The target is an anti-sigma factor antagonist from Spirochaetota: MEYHIEERKDVIIIYCQERLDINSSWSLEEEVMEKIDKNFKYFVFEFTNTQYISSSGIRVIVSTHNKLKSRGGALYLANPSDSVRVILKLVELEGILNIVDSLETALNAINEKRK

The starting antibody Fv, with its heavy chain (HC) and light chain (LC) each numbered sequentially: VH: QVQLQESGPGLVAPSQSLSITCTVSGFSLKDYAVNWVRQPPGKGLEWLGMIDEEGNTIYNSALKSRLSISKDNSKSQVFLKMNSLHTDDTARYYCARGHFLGMDYWGQGTTVTVSS VL: DIVLTQSPASLSASVGETVTITCRASGNIWGLVAWYQQKQGKSPQLLVYYATRLKDGVPSRFSGSGSGTQYSLKINSLQPDDFGSYYCQHEDFETTFGGGTKLEIK

Here is the predicted structure of the unmutated complex.
Amino acid sequence: MEYHIEERKDVIIIYCQERLDINSSWSLEEEVMEKIDKNFKYFVFEFTNTQYISSSGIRVIVSTHNKLKSRGGALYLANPSDSVRVILKLVELEGILNIVDSLETALNAINEKRK
Amino acid sequence: QVQLQESGPGLVAPSQSLSITCTVSGFSLKDYAVNWVRQPPGKGLEWLGMIDEEGNTIYNSALKSRLSISKDNSKSQVFLKMNSLHTDDTARYYCARGHFLGMDYWGQGTTVTVSS
Amino acid sequence: DIVLTQSPASLSASVGETVTITCRASGNIWGLVAWYQQKQGKSPQLLVYYATRLKDGVPSRFSGSGSGTQYSLKINSLQPDDFGSYYCQHEDFETTFGGGTKLEIK
């Protein structure tokens, strides 16, 4: 499975597919780790097309959030659908994760954090 | 009320297969993963595998060749099958509901003894 | 493959004491730790998840902490009902448990 990945300067933007299931979660984690190994520390997961996140997907999101935070970076979740927001609320993560309503908002927040 | 209950054969001969059914209530198998965990007498917990909301499975890699997990959402049942039993497979077997980063509800467990 | 090593393997304590049980991971597990209590003859019960969050209904005298490879479960002011075995657990696609800690009344 391949992700559409965009690199804007020092920010990695990963466009997530309709479902973040076990297999796509494995692939997402591999892509994230490859970029972390190349010393990227700012990521955006773009959820415009994402309607479902499995338990495995939630684990990857949390692991990525914690890994990046420990390195002085950040993960942003952009454009979550109503169904994804319900899932994040059910697992009590809305208050912990950096959730934004647009890619532009995520990029602006990263710019401010770098200053 | 979230509940899980295991039902198994009790006594099984070596080299045979083990089949255990986990019946759940108070939640839908379409919404939660279910894990299988065993505990030999006097010993710790060993994770066997899980089946997720969509029916995908992950197994303990040390046991993978002998395990099969499946489910029937309409019957609210999860099934564990383990082949080629040895006496070391004697244990109490649990099913447990997966919740974010943990197993929040467990069945009572069913004891399986593998003995001639 | 992450290995979880709990210490101590067993512990004797009196009612009213405070105890700490540790779980050391062979690599960084990023706070993805749960803790379980198992009373003799009973099923395990979830106490703490995400390293520090108490499951609903768990008394506040239980607390989880830690980061990186080192995690702890602390039990303040032990009650008679707290004696039993405790397990840490980590979940990455596969799940693994620590070896357990048996907490006995002194």
């Amino acid at each position: 499975m391949e992700y559409h990945i965009e690199e804007r300067k020092d920010v990695i933007i990963i466009y997530c597919q309709e479902r973040l299931d076990i297999n796509s979660s494995w692939s997402l984690e591999e892509e994230v780790m490859e970029k972390i190994d190349k010393n990227f520390k700012y990521f955006v997961f773009e959820f415009t097309n994402t309607q479902y996140i499995s338990s495995s997907g939630i684990r990857v999101i949390v692991s990525t959030h914690n890994k990046l935070k420990s390195r002085g970076g950040a993960l942003y979740l952009a454009n979550p659908s109503d169904s994804v927001r319900v899932i994040l609320k059910l697992v009590e993560l809305e208050g912990i994760l950096n959730i934004v309503d647009s890619l532009e908002t995520a990029l602006n927040a990263i710019n401010e954090k770098r200053k | 009320q979230v509940q899980l209950q295991e039902s198994g054969p009790g006594l099984v001969a070596p080299s045979q297969s083990l089949s255990i059914t986990c019946t759940v209530s108070g939640f839908s198998l379409k919404d939660y993963a279910v894990n299988w965990v065993r505990q030999p007498p006097g010993k710790g917990l060993e994770w066997l595998g899980m089946i997720d909301e969509e029916g995908n499975t992950i197994y303990n890699s040390a046991l993978k060749s002998r395990l099969s997990i499946s489910k029937d959402n309409s019957k609210s049942q999860v099934f564990l099958k383990m082949n080629s039993l040895h006496t070391d497979d004697t244990a109490r077997y649990y099913c447990a509901r997966g919740h974010f980063l943990g197993m929040d509800y467990w069945g009572q467990g069913t004891t399986v003894t593998v003995s001639s | 493959d992450i290995v979880l090593t709990q210490s101590p393997a067993s512990l004797s304590a009196s009612v009213g004491e405070t105890v700490t049980i540790t779980c050391r991971a062979s690599g960084n597990i990023w706070g993805l730790v749960a803790w379980y209590q198992q009373k003799q003859g009973k099923s395990p019960q979830l106490l703490v998840y995400y390293a520090t969050r108490l499951k609903d209904g768990v008394p506040s005298r239980f607390s989880g902490s830690g980061s990186g490879t080192q995690y702890s479960l602390k039990i303040n002011s032990l009650q008679p009902d707290d004696f039993g075995s405790y397990y840490c657990q980590h979940e990455d696609f596969e799940t693994t448990f620590g070896g357990g800690t048996k907490l006995e009344i002194k």

All structures and binding effects described here are computed, and none has been measured.

## Variant 1: LC W30R

LC W30, in CDR-L1, lies against target N66, K67 and S70, and its backbone hydrogen-bonds to N66. With arginine in its place, the antibody is predicted to bind far worse, so the starting design remains the incumbent, the best so far. No reliable pose emerges to explain why, but repulsion from target K67 is a plausible cause.

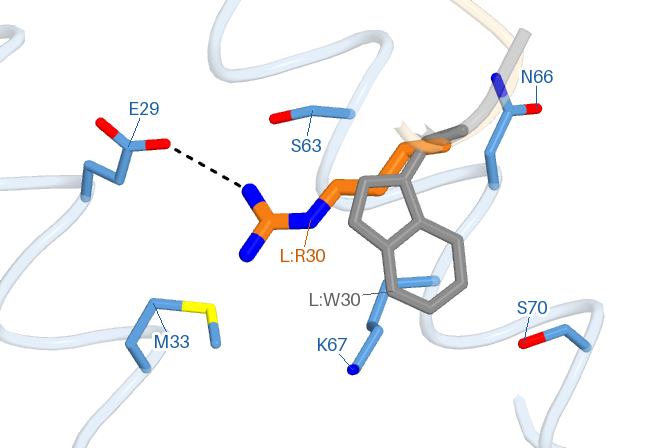
LC W30R near target N66, K67 and S70, with the old side chain gray, the new one orange and target residues blue. The close-ups each come from a single predicted structure, whose polar contacts are dashed; the description keeps to bonds found in a majority of the models.

## Variant 2: HC D52E and LC W30Y

HC D52, in CDR-H2, touches target I22 and is lengthened to glutamate, while LC W30, beside target N66, K67 and S70, becomes tyrosine. The pair ranks higher and becomes the incumbent.

HC E52 hydrogen-bonds to target S54 and the I22 backbone, despite approaching the acidic D21, and HC N56 gains a hydrogen bond to target D21. LC Y30 stays on target N66 and K67. Glutamate's extra reach may help, but neither mutation can be credited alone.

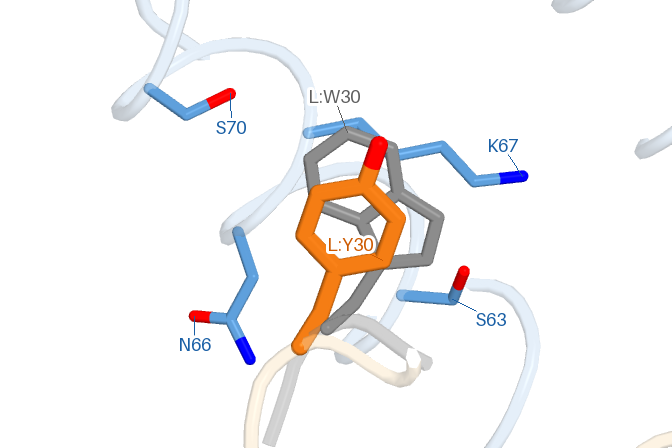
LC W30Y beside target S63, N66, K67 and S70.

## Variant 3: HC T57P and LC Y30Q

Proline replaces HC T57, which only grazes target I22, and glutamine replaces the LC Y30 ring on target N66 and K67. Predicted binding is about the same, and the incumbent stays. HC P57 remains peripheral. LC Q30 keeps the backbone bond to target N66 and adds one to the K67 backbone, suggesting that a ring is not essential here.

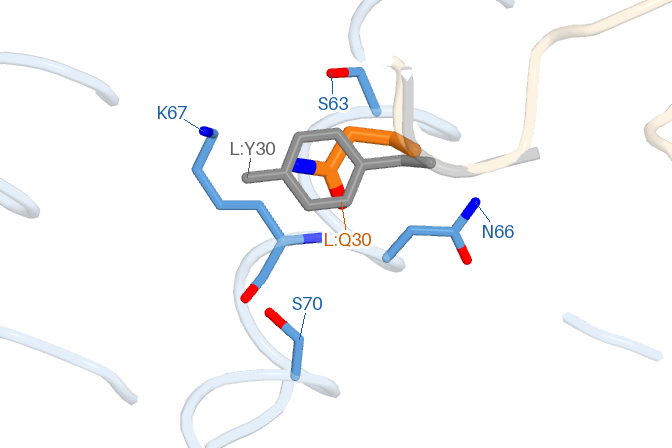
LC Y30Q with target N66, K67 and S70.

## Variant 4: LC F93R

LC F93, in CDR-L3, rests against target S25, W26, S56 and V60. Mutation to arginine is favored by the calculation and is carried forward. LC R93 still contacts target W26 and forms salt bridges with E29 and E30. Pairing with this acidic stretch of helix appears to outweigh both the lost packing and the nearby positive charge of target R59.

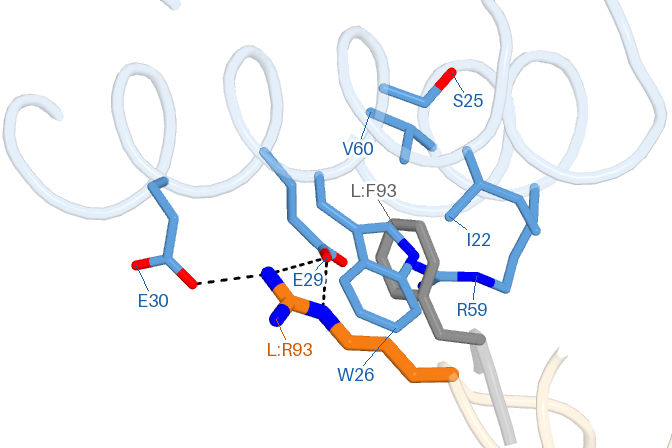
LC F93R among target W26, E29, E30 and R59.

## Variant 5: HC E52W and LC D92Q

Tryptophan replaces HC E52, which hydrogen-bonds to target S54, S56 and the I22 backbone. Glutamine replaces LC D92, which forms a salt bridge with target R59. This variant ranks far lower and is dropped. Its pose is too uncertain to interpret, so crowding by the large ring, loss of the salt bridge, or both could be responsible.

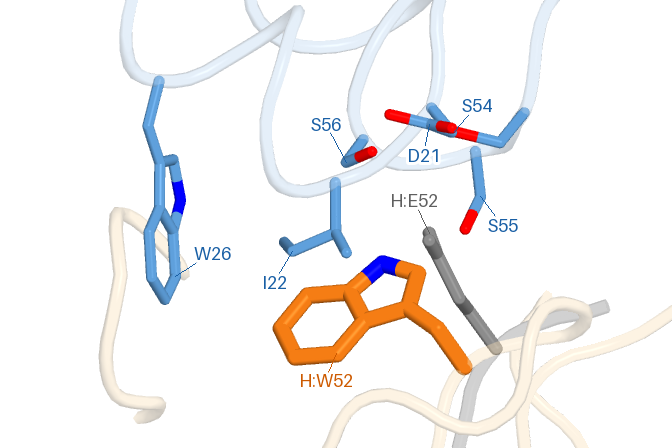
HC E52W near target D21, I22, S54 and S56.

## Variant 6: HC T57V

HC T57, at the fringe of target I22, trades its hydroxyl for a methyl group. The ranking is essentially unchanged, and threonine stays. Valine makes equally little contact, so this side chain probably contributes little to the interface.

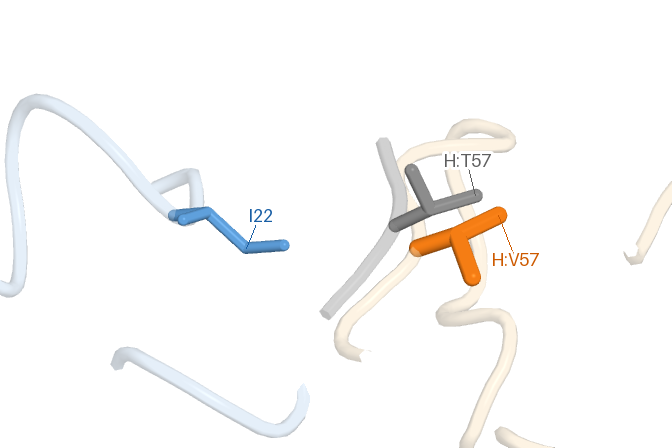
HC T57V next to target I22.

## Variant 7: LC D92E

LC D92 holds target R59 through a salt bridge and a backbone hydrogen bond, close to the acidic E29. Lengthening it to glutamate gives a poorer predicted binder, which is set aside. The backbone bond survives, but the salt bridge does not. The charge is the same, so the extra methylene likely misplaces the carboxylate.

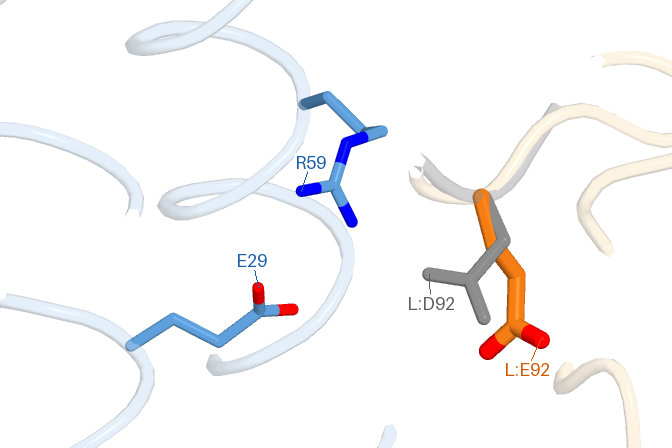
LC D92E with target E29 and R59.

## Variant 8: HC E53D

HC E53 lies against target S54 and S55, hydrogen-bonding to both the side chain and backbone of S55. Shortening it to aspartate is computed to be strongly unfavorable, and glutamate stays. HC D53 instead contacts and hydrogen-bonds to target Y52. It apparently cannot reach S55, and its new partner seems a poor substitute.

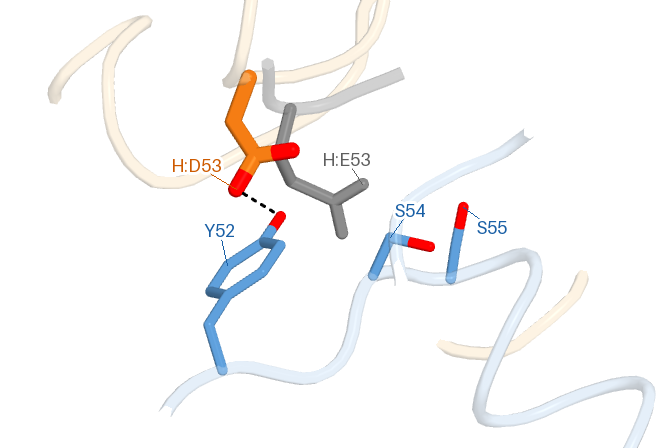
HC E53D beside target Y52, S54 and S55.

## Variant 9: HC N56S and HC L101E

HC N56, on target I22, becomes serine, and HC L101, a CDR-H3 residue against target R59, becomes glutamate. The calculation disfavors the pair, and neither is kept.

HC S56 still touches target I22, but HC E101 finds no lasting partner. Lost leucine packing is the likelier cause, though it is not isolated. Putting an acid near an arginine does not guarantee a salt bridge.

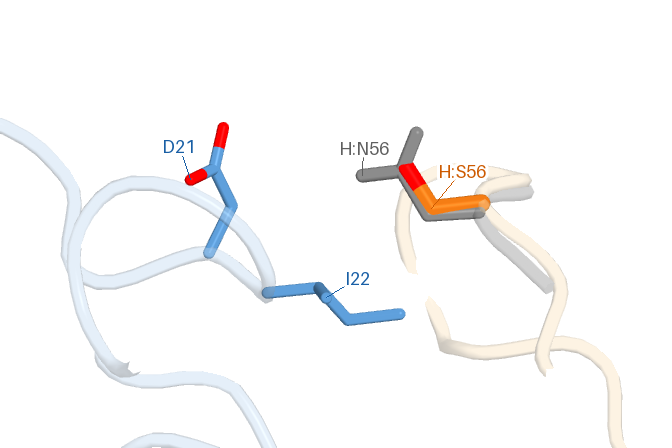
HC N56S near target D21 and I22.

## Variant 10: LC Y50L

LC Y50, in CDR-L2, contacts target V62, N66 and I96 and hydrogen-bonds to N66. The leucine variant ranks about level with the incumbent and does not replace it. LC L50 only brushes target V62, L93 and I96. The contacts do not explain why this loss costs so little.

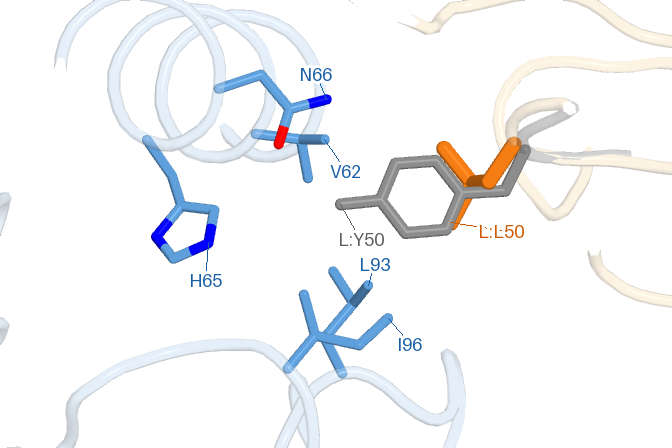
LC Y50L among target V62, N66, L93 and I96.

## Variant 11: HC N56F and LC L32M

Phenylalanine replaces HC N56 on target I22, and methionine replaces LC L32 on target S63. The calculation shows no clear preference, so the incumbent holds. HC F56 adds contact with target D21 and LC M32 with target V62, but HC F100 loses its own contact with V62. Packing seems to be redistributed with no net gain.

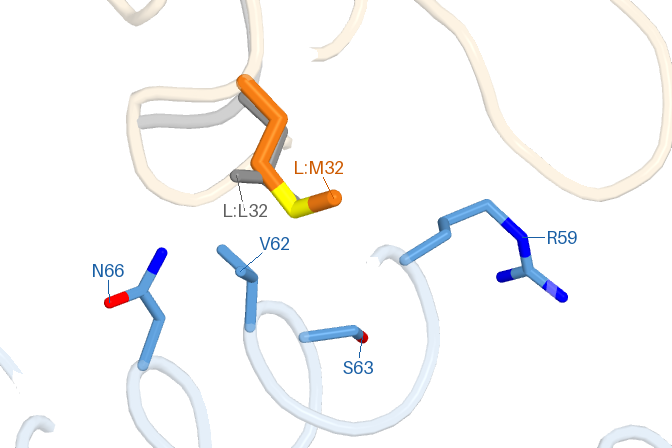
LC L32M with target R59, V62, S63 and N66.

## Variant 12: LC Y30F and LC Y49S

LC Y30, against target N66, K67 and S70, loses its hydroxyl. LC Y49, a framework residue that hydrogen-bonds to target E92, shrinks to serine. The result is predicted to bind worse and is discarded. LC F30 still meets target N66 and K67, whereas LC S49 has no stable contact, making it the stronger suspect.

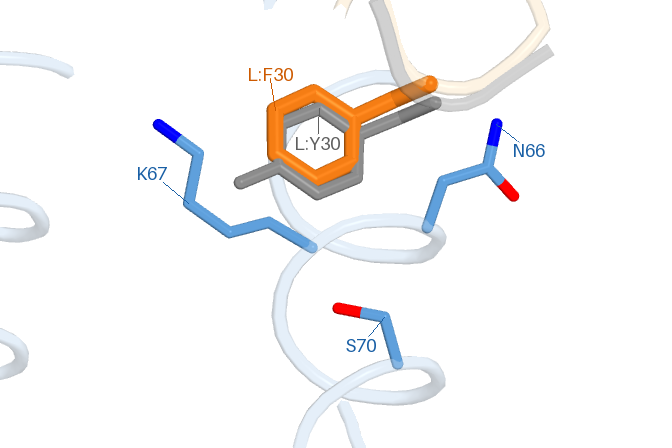
LC Y30F beside target N66, K67 and S70.

## Variant 13: HC E52G and HC I58V

Glycine removes the HC E52 side chain, which bonds to target S54, S56 and the I22 backbone. Valine trims HC I58, which lies on target I22 and W26. Predicted binding hardly changes, and neither mutation is adopted.

HC G52 loses those hydrogen bonds, but HC V58 keeps its partners and HC M50 now meets target I22. Neighbors may compensate, or the glutamate's bonds may be worth less than they appear.

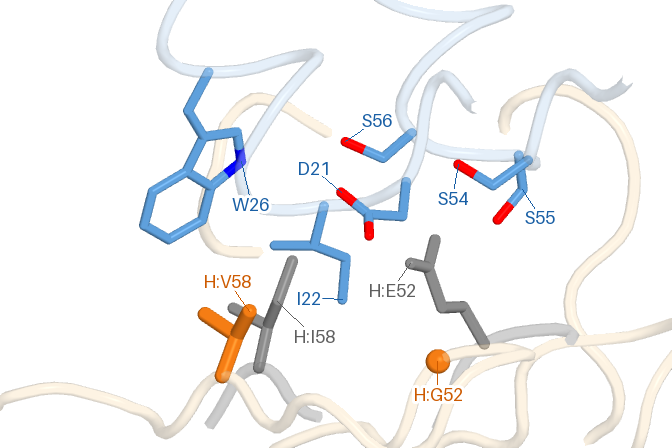
HC E52G and HC I58V near target I22, W26, S54 and S56.

## Variant 14: LC Y30R

The LC Y30 ring, along target N66, K67 and S70, gives way to arginine. This is a far poorer predicted binder, so tyrosine stays. The backbone bond to target N66 persists, but LC R30 brings its positive charge close to target K67. Repulsion would fit both this result and variant 1, as well as the tolerance of neutral glutamine.

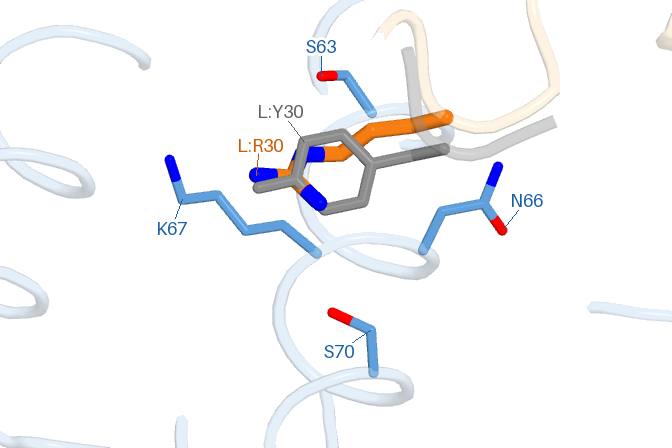
LC Y30R with target S63, N66, K67 and S70.

## Variant 15: LC Y49S

LC Y49, hydrogen-bonded to target E92, now becomes serine on its own. The variant ranks lower and is not kept. Serine again makes no lasting contact, and this mutation is enough to account for variant 12. Tyrosine's reach and bulk may matter beyond the hydrogen bond itself, which variant 13 loses without a net penalty.

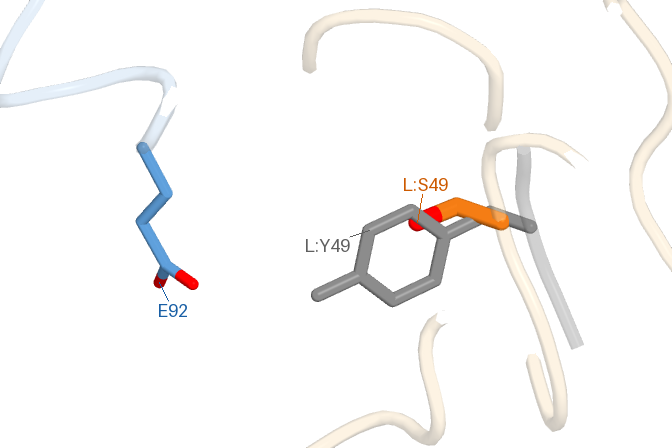
LC Y49S and target E92.

## Variant 16: LC R93Y

LC R93 lies on target W26 and pairs with E29 and E30. Tyrosine here is strongly disfavored by the calculation, leaving the incumbent in place. LC Y93 contacts target W26, E29 and R59 and hydrogen-bonds to E29 and the backbone of S25 and W26. These neutral contacts apparently cannot replace the salt bridges, consistent with arginine outranking phenylalanine.

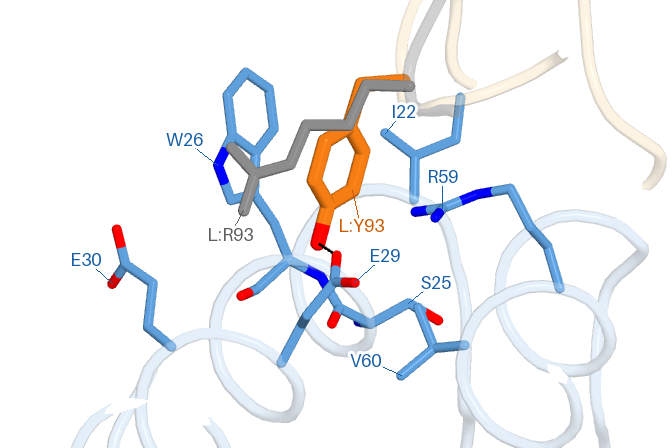
LC R93Y among target S25, W26, E29, E30 and R59.

## Variant 17: HC E54D and HC N56G

HC E54, which forms a salt bridge with target R19 and touches Y52 near D21, shortens to aspartate. HC N56, on target I22, becomes glycine. Together they are predicted to bind better, giving a new incumbent.

HC D54 keeps the salt bridge, and its backbone now hydrogen-bonds to target Y52, while HC G56 scarcely meets target I22. Farther away, HC H99 bonds to target E92 and HC F100 reaches target I96. Glycine may let the loop settle differently, but the effects of the two mutations cannot be separated.

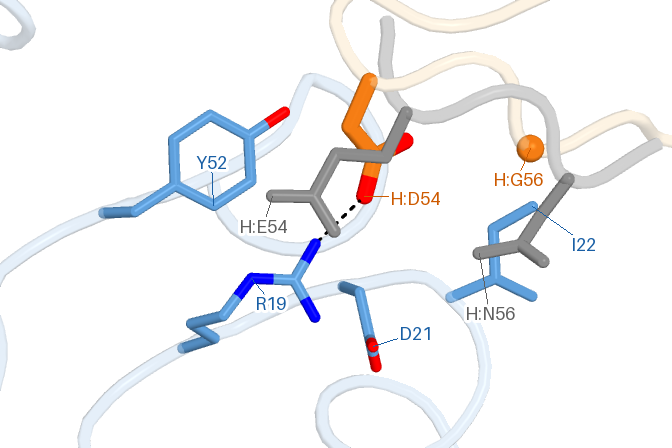
HC E54D and HC N56G near target R19, D21, I22 and Y52.

## Variant 18: LC L32F and LC D92E

LC L32, on target S63, grows to phenylalanine, and LC D92, paired with target R59, becomes glutamate. The combination is computed to be highly unfavorable and is dropped.

LC F32 adds contact with target V62, but target R59 loses both its salt bridge to LC position 92 and its packing with HC L101. The setback is larger than for LC D92E alone on an earlier incumbent, so the rigid ring may add a cost.

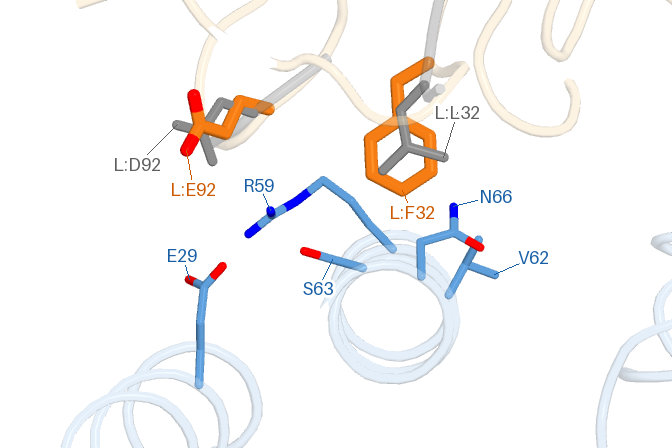
LC L32F and LC D92E with target E29, R59, V62 and S63.

## What the predictions favor

The best design is variant 17, which carries HC D52E, E54D and N56G with LC W30Y and F93R. It is predicted to bind far better than the start, and its interface is modelled with confidence.

Its sequence: VH: QVQLQESGPGLVAPSQSLSITCTVSGFSLKDYAVNWVRQPPGKGLEWLGMIEEDGGTIYNSALKSRLSISKDNSKSQVFLKMNSLHTDDTARYYCARGHFLGMDYWGQGTTVTVSS VL: DIVLTQSPASLSASVGETVTITCRASGNIYGLVAWYQQKQGKSPQLLVYYATRLKDGVPSRFSGSGSGTQYSLKINSLQPDDFGSYYCQHEDRETTFGGGTKLEIK

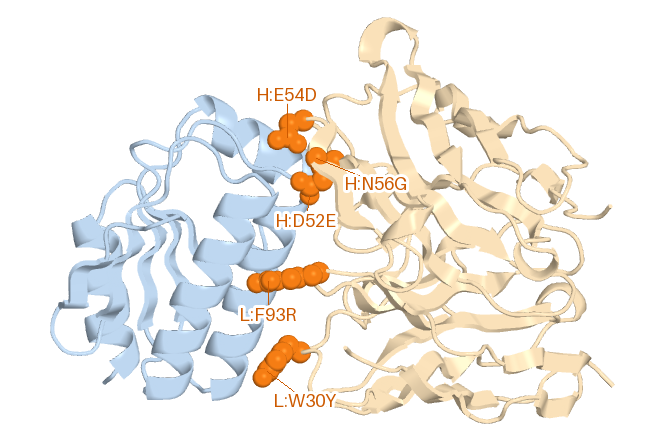
The whole final complex, with the target pale blue, the binder pale orange and side chains that differ from the start as orange spheres.

The predictions favor matched charges at a suitable reach. The clearest case is arginine at LC 93, facing target E29 and E30. Aspartate suits LC 92 at target R59, whereas the longer glutamate suits HC 53 at target S55, so the two acids are not interchangeable. Aspartate at HC 54, facing target R19, is favored together with glycine at HC 56.

Around these positions, the calculation prefers tyrosine at LC 49 toward target E92 and a neutral residue such as tyrosine at LC 30. HC F100 and L101 supply hydrophobic packing around target V62, though neither is tested alone. HC 57 tolerates substitution, as do LC 50 with leucine and HC 52 with glycine alongside HC I58V.

The changes to avoid are arginine at LC 30 beside target K67, an aromatic ring at LC 93, serine at LC 49, and swapping one acid for the other at HC 53 or LC 92. HC E52W, HC L101E, LC D92Q and LC L32F also warrant caution, although each is disfavored only as part of a pair.